# Fitting a nanobody to a helix and strand of NAD synthetase

The nanobody covers a patch where a helix lies beside a strand on NH(3)-dependent NAD(+) synthetase (nadE) from Coprothermobacter proteolyticus. The surface offers charges of both signs, some hydrophobic packing and backbone available for hydrogen bonds. Every structure and binding effect described here is computed rather than measured.

Target sequence: MNTAMEETQRIEQFLRKALVSERKHGYLIGVSGGLDSAVVLKLLVQAVGKENVLGLILPDRDTEKKSTTLARSLLEQEKVPYKVISMTPLLRHLGVYKDMPLFLLPTRGLKESIVRRFYNDYTKKLNKPVFFAQWEEPPTQLPYFYEGIAYYRIKHRVRMATLYYYAEKNDYLLVGCTNLSERLIGFYVKYGDDVCDVAPIAHLYKTEVRQLSEYLSVPEDIRNRPPSPDLIPGITDEYSLGINYETLDQILAGLEEGKTAEDLKQLFPADIVELVINQVKFTQKLEGKPYMLKRA

Starting nanobody: DVQLVESGGGLVQPGGSLRLSCAASGRTFSEYAVGWFRQAPGKEREFIGAISFSGDSTYYAVSEKGRFTISRDNSKNTLYLQMNSLRPEDTAVYYCAAEPGWYDLEDSSEYDYWGQGTLVTVSS

A model of the two together, with the target as the first chain:
């Protein structure tokens, strides 16, 4: 990564050029209360002005209240207009909330405890963190395994559909907030949060986005939060991955520099290095188009 | 859900002042932007102004600039409208309304929750 100043200027120019090239009037952004969307929001305001940015906050029943509060506070600080649209009625209508009896648990703390217990049990039975196991053929005896996958993935897809509706209503481009770390290991939902018109931080590791957040003066209460998709109670990015971003990004950066698996195993646990390398290879094969017959 | 109840309306002479209150109950009032609207007899509902969920931003209709001041006290779940230099044409039912965002503030369709209204009559 260039210096934070140089990288910011480069991204701002990219954002301005995209509007001209696509003949659009502004950007629509989903603001989650997390680090990545906060950084992208700051970049948008500096690049195209607050009046040409529209924020959407898309909570559902399981969204932590702090996430919505932080998103509102940031948008108000930046003086960006925004809408808050609950996804709960649509997700309820689809039947999503019936997949687990979390409504029987009286507090969020208890919900988080039970969800983490299932994740720990899955990790033991699958002998790897749940994120990595979802891409393999799991044992059929794991309760709620496929329901859990569908549960969190549909939320991203509902959010994606909502984001594009408002982008098109306003003749705006949809900006995505996925970073390079997430892209390389497939830590996104296909046809969900990976879908956008413009992806201004897709070339930056999570740890580099954190560096930009300091330069851009993103509020400390956002910068200090554990990264989380905030879709399932108690589940953060690093809890799902079983790896912190500092370690993940050092391995990914080593691979970019041409280090071999053996080089990396000198610095990091061998099982973690193999998990990451295998996942990067798998993700590269998944970024294709639908299977299609070639024209005869 | 948020429930909103206006109070403080009544009869006031031209040139006078009046402070309306909007008390909120139910879900957290502090999560909503809140606006004031009014409707004179036989007229369409008219936007007066709004204040953001934090209280840090206010927005006023051009016609009401300078005479009316919106404030909020989140510790009391209350919104206020201070009206000064009142005129007979300010006679209307005044409504408070809540919106979860900060968008298209003059459009009444953006507001999810509404009070029942309080009547303000300005006459000698």
């Amino acid at each position: 990564m260039n210096t934070a100043m140089e990288e910011t200027q480069r991204i701002e120019q990219f954002l301005r050029k995209a509007l001209v090239s696509e003949r659009k009037h502004g950007y629509l952004i989903g603001v989650s209360g997390g680090l990545d969307s906060a950084v992208v929001l700051k970049l948008l305001v500096q690049a195209v002005g607050k009046e040409n940015v529209l924020g959407l906050i898309l909570p559902d029943r399981d969204t932590e209240k702090k996430s919505t509060t932080l998103a509102r506070s940031l948008l108000e600080q930046e003086k960006v207009p925004y809408k808050v649209i609950s996804m709960t009625p649509l997700l309820r209508h689809l039947g999503v909330y019936k997949d687990m009896p979390l409504f029987l648990l009286p507090t969020r703390g208890l919900k988080e405890s039970i969800v983490r217990r299932f994740y720990n049990d899955y990790t033991k039975k699958l002998n790897k963190p749940v994120f990595f196991a979802q891409w393999e053929e799991p044992p059929t005896q794991l309760p709620y395994f496929y329901e859990g996958i569908a549960y969190y993935r549909i939320k991203h897809r509902v959010r994606m559909a909502t984001l594009y509706y408002y982008a098109e209503k306003n003749d705006y481009l949809l900006v995505g907030c996925t970073n390079l770390s997430e892209r390389l290991i497939g830590f996104y939902v296909k046809y969900g949060d990976d879908v956008c018109d413009v992806a201004p931080i897709a070339h930056l590791y999570k740890t580099e986005v954190r560096q930009l957040s300091e330069y851009l003066s993103v509020p400390e209460d956002i910068r200090n939060r554990p990264p989380s998709p905030d879709l399932i109670p108690g589940i953060t990015d690093e809890y799902s991955l079983g790896i912190n971003y500092e370690t993940l990004d050092q391995i990914l950066a080593g691979l970019e520099e041409g280090k071999t698996a053996e080089d990396l195993k000198q610095l990091f646990p061998a099982d973690i290095v193999e998990l990451v390398i295998n996942q990067v290879k798998f993700t590269q094969k998944l970024e294709g188009k639908p299977y299609m017959l070639k024209r005869a | 859900d948020v429930q909103l109840v206006e109070s403080g309306g009544g009869l006031v002479q031209p040139g006078g002042s009046l402070r309306l209150s909007c008390a909120a109950s139910g879900r957290t009032f502090s999560e909503y932007a809140v606006g004031w609207f009014r409707q004179a007899p036989g007229k369409e509902r008219e936007f007066i102004g709004a204040i953001s969920f934090s209280g840090d931003s206010t927005y006023y209709a051009v016609s009401e600039k300078g005479r009316f001041t919106i404030s909020r006290d989140n510790s009391k779940n209350t919104l206020y409208l201070q009206m000064n230099s009142l005129r007979p044409e300010d006679t209307a039912v005044y409504y408070c309304a809540a919106e979860p965002g900060w968008y298209d503030l003059e459009d009444s369709s953006e507001y999810d929750y509404w009070g029942q209204g309080t009547l303000v009559t300005v006459s000698s």

Numbering runs sequentially along each chain, not by an antibody scheme. The target's helix carries R72, S73 and E76, and its strand Y82, K83 and V84. Of the binder's three loops, CDR1 and CDR2 face the helix, while CDR3 mainly meets the strand. Each step makes swaps in the incumbent, the best binder so far.

## 1. What do E31D, F53Y and E99W do?

They are predicted to diminish binding greatly and are dropped. Originally, E31 in CDR1 makes a backbone hydrogen bond to target R72, F53 in CDR2 rests against target R72, S73 and E76, and E99 in CDR3 has no lasting contact. The variant cannot be placed reliably, and no single swap can be blamed.

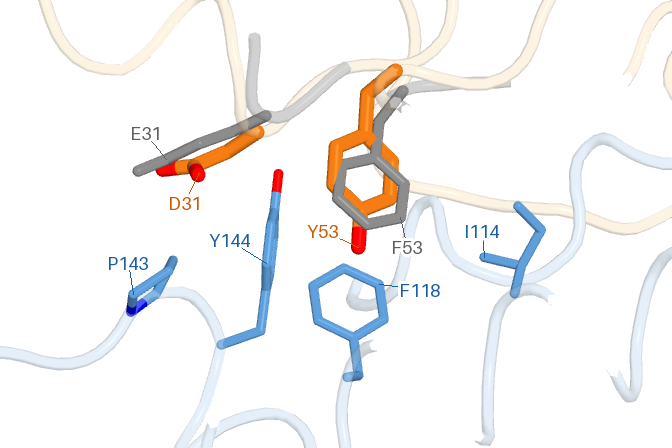
F53Y and E31D near target I114, F118 and Y144, with the old binder overlaid on the new pose; old side chains are gray, new ones orange and target residues blue. Throughout, dashed lines are the polar contacts of just the one model drawn; the text follows the consensus of the predictions, so the two can differ.

## 2. How does F53Y fare alongside S30Y?

This pair is predicted to diminish binding sharply, so the starting design stays. S30 in CDR1 has no regular target partner, while F53 lies on the helix. With both tyrosines, no dependable binding position emerges, and their effects cannot be separated.

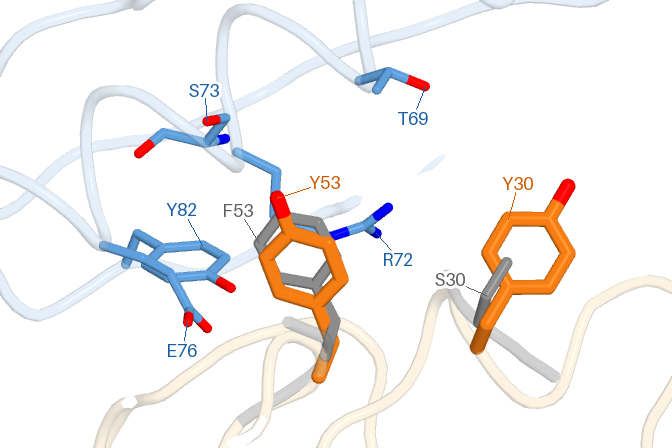
F53Y and S30Y, with target T69, R72, S73, E76 and Y82.

## 3. What about F53Y with D107T and S108P?

The trio is predicted to boost binding slightly and becomes the incumbent. Y53 keeps the ring against target R72 and E76 and hydrogen-bonds to the backbone of target S73, a plausible use for its added hydroxyl. CDR3 positions 107 and 108 have no steady contact before or after. Since F53Y also appears in two setbacks, the accompanying swaps evidently matter.

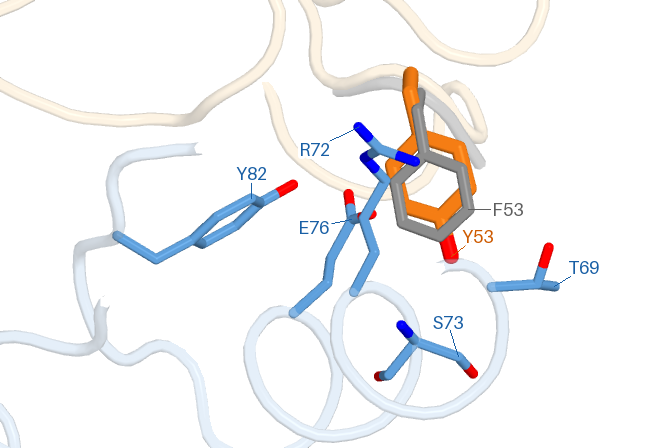
F53Y beside target T69, R72, S73, E76 and Y82.

## 4. What follows from V34M, T107D and P108S?

Predicted binding diminishes greatly, and the swaps are discarded. None of these positions steadily touches the target, yet the variant has no convincing pose. Position 34, at the end of CDR1, usually points into a nanobody's core, so methionine might disturb loop support, though the two CDR3 reversions could also contribute.

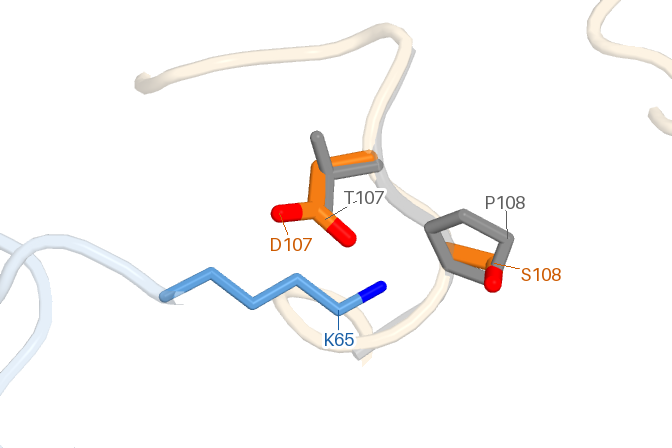
T107D and P108S with target K65, the old binder overlaid on the new pose.

## 5. What does G101S do alone?

This one swap is predicted to diminish binding severely, so glycine stays. G101 in CDR3 only grazes target Y82 and V84, but with serine the binder has no reliable placement. The loop may need glycine's unusual backbone angles, or may lack room for a side chain beside the strand.

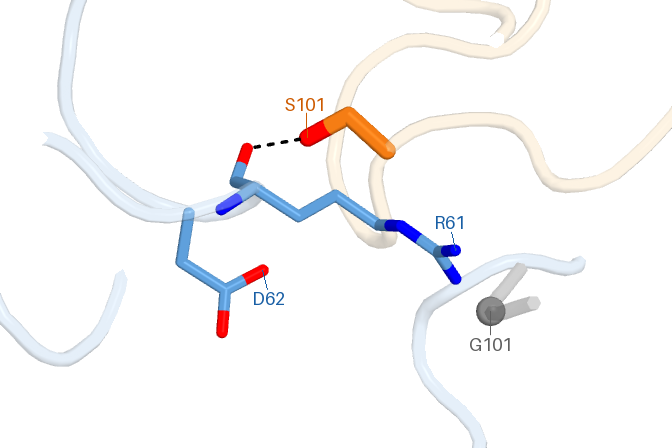
G101S with target R61 and D62, the old binder overlaid on the new pose.

## 6. How does E99Q affect binding?

It is predicted to boost binding slightly and is carried forward. Neither residue at this CDR3 position holds a target contact, so contacts do not explain the gain. Removing a charge while keeping a similar size may suit the loop's own structure.

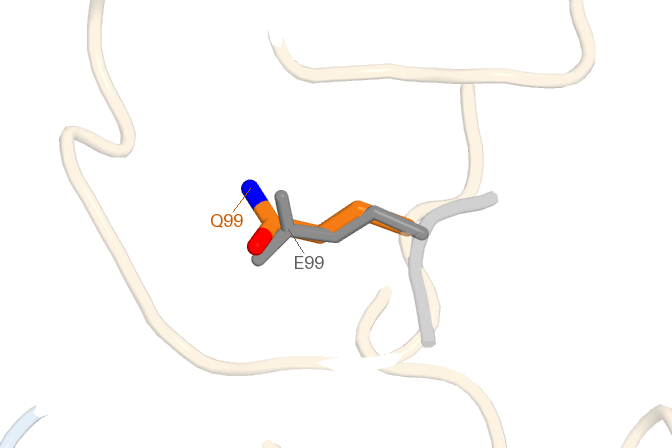
E99Q, with no target residue close enough to draw.

## 7. What happens with Q99E, T107D and P108A?

Together they are predicted to diminish binding, and the incumbent stands. All three CDR3 positions remain without steady target contacts. Undoing the previous step plausibly accounts for some of the loss, but the other swaps may share in it.

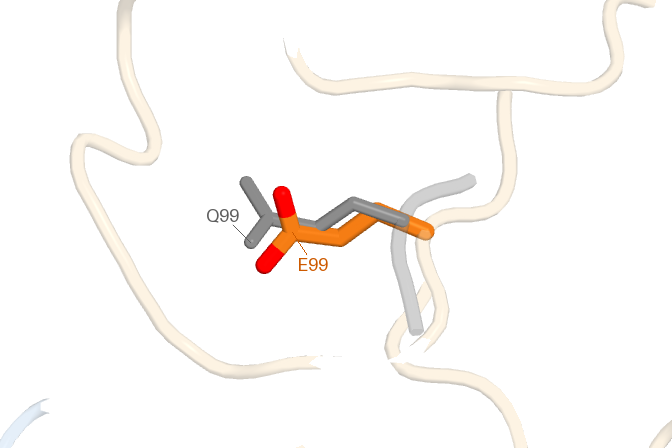
Q99E, with no target residue within drawing distance.

## 8. What comes of S52H, S54R, S57W and Y103D?

Binding is predicted to diminish greatly, and none is kept. In the incumbent's CDR2, S52 and S54 hydrogen-bond to target E76, and S57 brushes target K79. Y103 in CDR3 lies against target L54 and K83. The variant has no trustworthy pose. Bulky replacements may crowd the helix, and aspartate lacks tyrosine's broad packing surface.

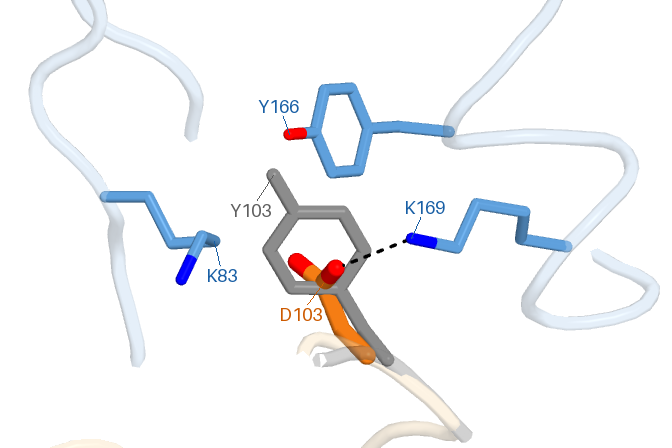
Y103D with target K83, Y166 and K169, the old binder overlaid on the new pose.

## 9. How do R27F, P100E, T107D, P108S and D112Q fare?

The set is predicted to boost binding slightly, and all five are adopted. In CDR3, P100 makes a backbone hydrogen bond to target R72 and rests on target V84. Its replacement, E100, keeps that packing, forms a salt bridge with R72 and pairs backbone to backbone with V84. Glutamate supplies both a charge and the backbone NH that proline lacks, making it a likely, though not isolated, contributor.

Position 27 in CDR1 and the other three in CDR3 have no lasting contacts either way. Meanwhile, binder E31 trades its hydrogen bond to target R72 for packing.

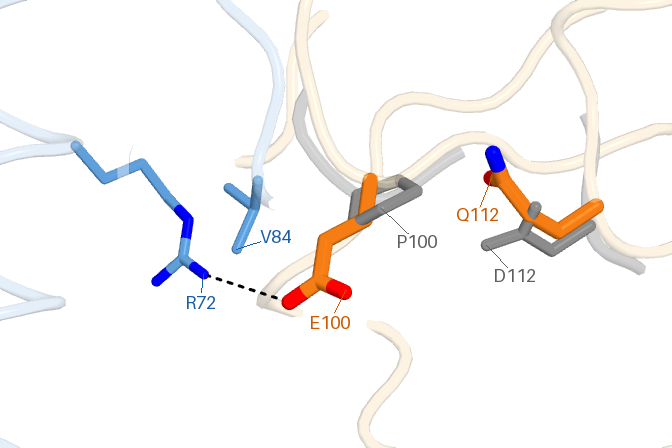
P100E and D112Q, with target R72 and V84.

## 10. What is the effect of E31W, W102L and Y103D?

These swaps are predicted to diminish binding sharply and are set aside. In the incumbent, E31 leans on target R72, W102 in CDR3 packs and pairs backbones with target Y82, and Y103 covers target L54 and K83 while hydrogen-bonding to target N170. The variant cannot be positioned with confidence, perhaps because two aromatic rings leave the strand at once.

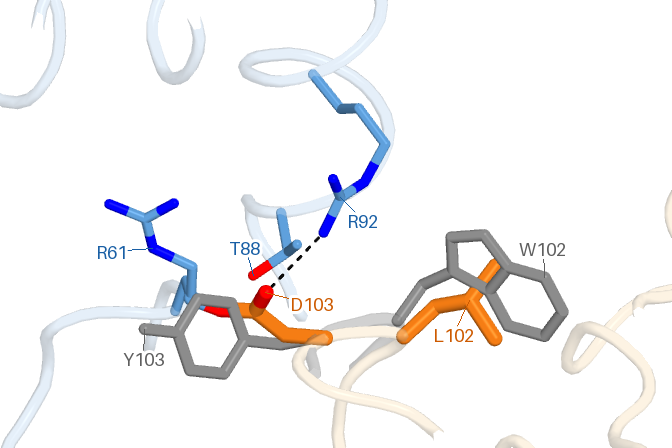
Y103D and W102L with target R61, T88 and R92, the old binder overlaid on the new pose.

## 11. Where do S30D, D56E, Y111F and Q112R lead?

They give a slight predicted boost to binding and form the new incumbent. Position 56 in CDR2 holds a negative charge near the like-charged target E76 both before and after. Position 30 in CDR1 and positions 111 and 112 in CDR3 still have no steady partners. These contacts leave the gain unexplained.

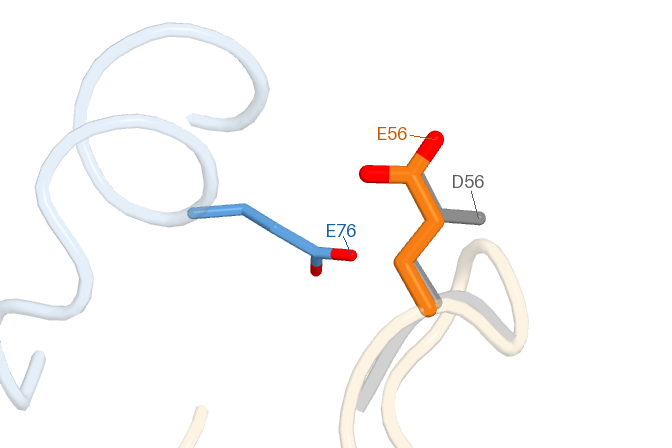
D56E beside target E76.

## 12. What do E31Y and E100W change?

The pair is predicted to diminish binding greatly, so both glutamates stay. In the incumbent, E31 now forms a salt bridge with target K65, as E100 does with target R72. Neutral, bulky rings cannot make those bridges, which may be why the variant finds no reliable pose.

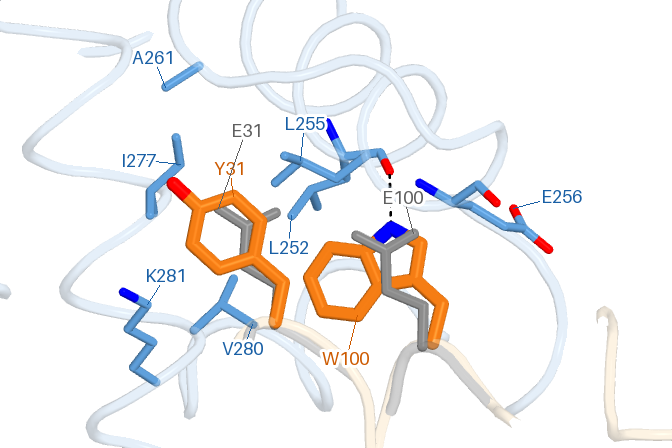
E100W and E31Y with target L252, L255, I277 and V280, the old binder overlaid on the new pose.

## 13. How do T28N, E56G and S108R compare with the incumbent?

They are predicted to leave binding essentially unchanged and are not adopted. N28 in CDR1 gains a faint touch on target K65, and position 108 stays out of contact. Glycine at 56 removes the like charge near target E76, but binder Y103 loses its hydrogen bond to target N170. Small effects may cancel.

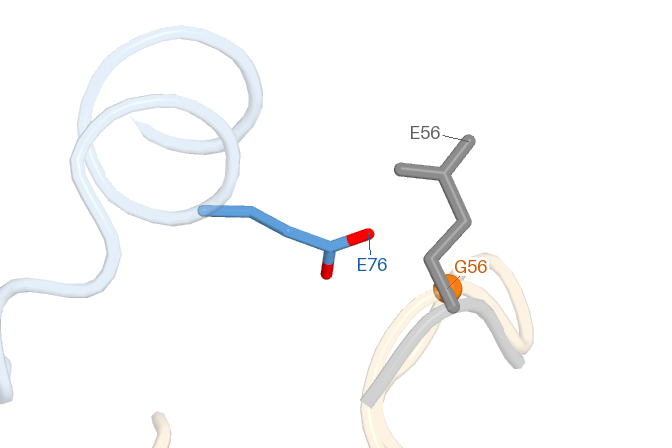
E56G beside target E76.

## 14. What results from E56D and F111W?

Predicted binding diminishes, and the incumbent is retained. The shorter D56 only skims target E76, and position 111 still has no steady contact. Binder S57 gains a hydrogen bond to E76, but S54 loses its own, and Y53 loses its bond to target S73. This rearrangement of CDR2 may explain the loss, though either swap could cause it.

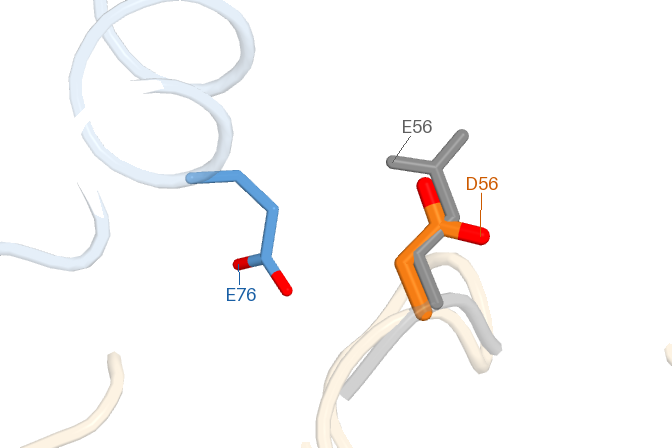
E56D beside target E76.

## 15. What do Y53Q and E100M bring?

They are predicted to diminish binding greatly and are rejected. M100 keeps both contacts with target V84 but loses the salt bridge to target R72, and binder E31 loses its bridge to target K65. Q53 still rests on R72, exchanging the ring's E76 packing and S73 bond for hydrogen bonds to target E76 and Y82.

Binder S52 and S54 gain contacts with E76, S57 bonds to target K79, and E56 no longer sits close to E76's charge. The ring and salt bridges together appear to outweigh these gains.

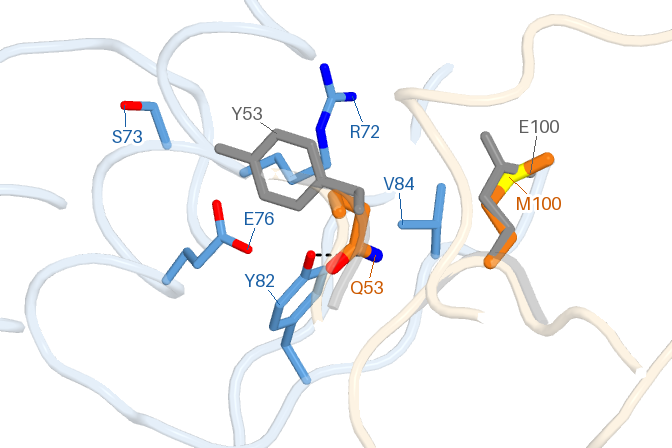
Y53Q and E100M, with target R72, S73, E76, Y82 and V84.

## What does this target want from a binder?

The best design is the incumbent from step 11, carrying R27F, S30D, F53Y, D56E, E99Q, P100E, Y111F and D112R. Together these are predicted to boost binding greatly over the start, with moderate confidence in the modelled interface.

Final nanobody: DVQLVESGGGLVQPGGSLRLSCAASGFTFDEYAVGWFRQAPGKEREFIGAISYSGESTYYAVSEKGRFTISRDNSKNTLYLQMNSLRPEDTAVYYCAAQEGWYDLEDSSEFRYWGQGTLVTVSS

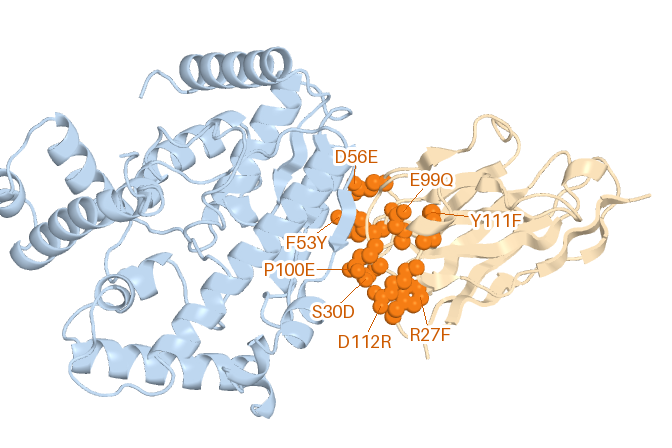
The final complex, with the target pale blue, the binder pale orange and side chains that differ from the start as orange spheres.

Along the helix, the predictions favor acidic binder residues at 31 and 100 facing target K65 and R72, tyrosine at 53, and small hydrogen-bonding serines at 52 and 54 around target E76. Along the strand, they favor glycine at 101, backbone pairing through 100 and 102, aromatic W102 and Y103, and a salt bridge from E110 to target K83, although E110 is never varied. Away from the contacts, glutamine is slightly preferred to glutamate at 99.

The predictions disfavor serine at 101 and combinations that remove the salt bridges, strip the aromatic rings or enlarge the CDR2 serines. Only G101S and E99Q are tested alone, so the other preferences are inferences from contacts and grouped swaps.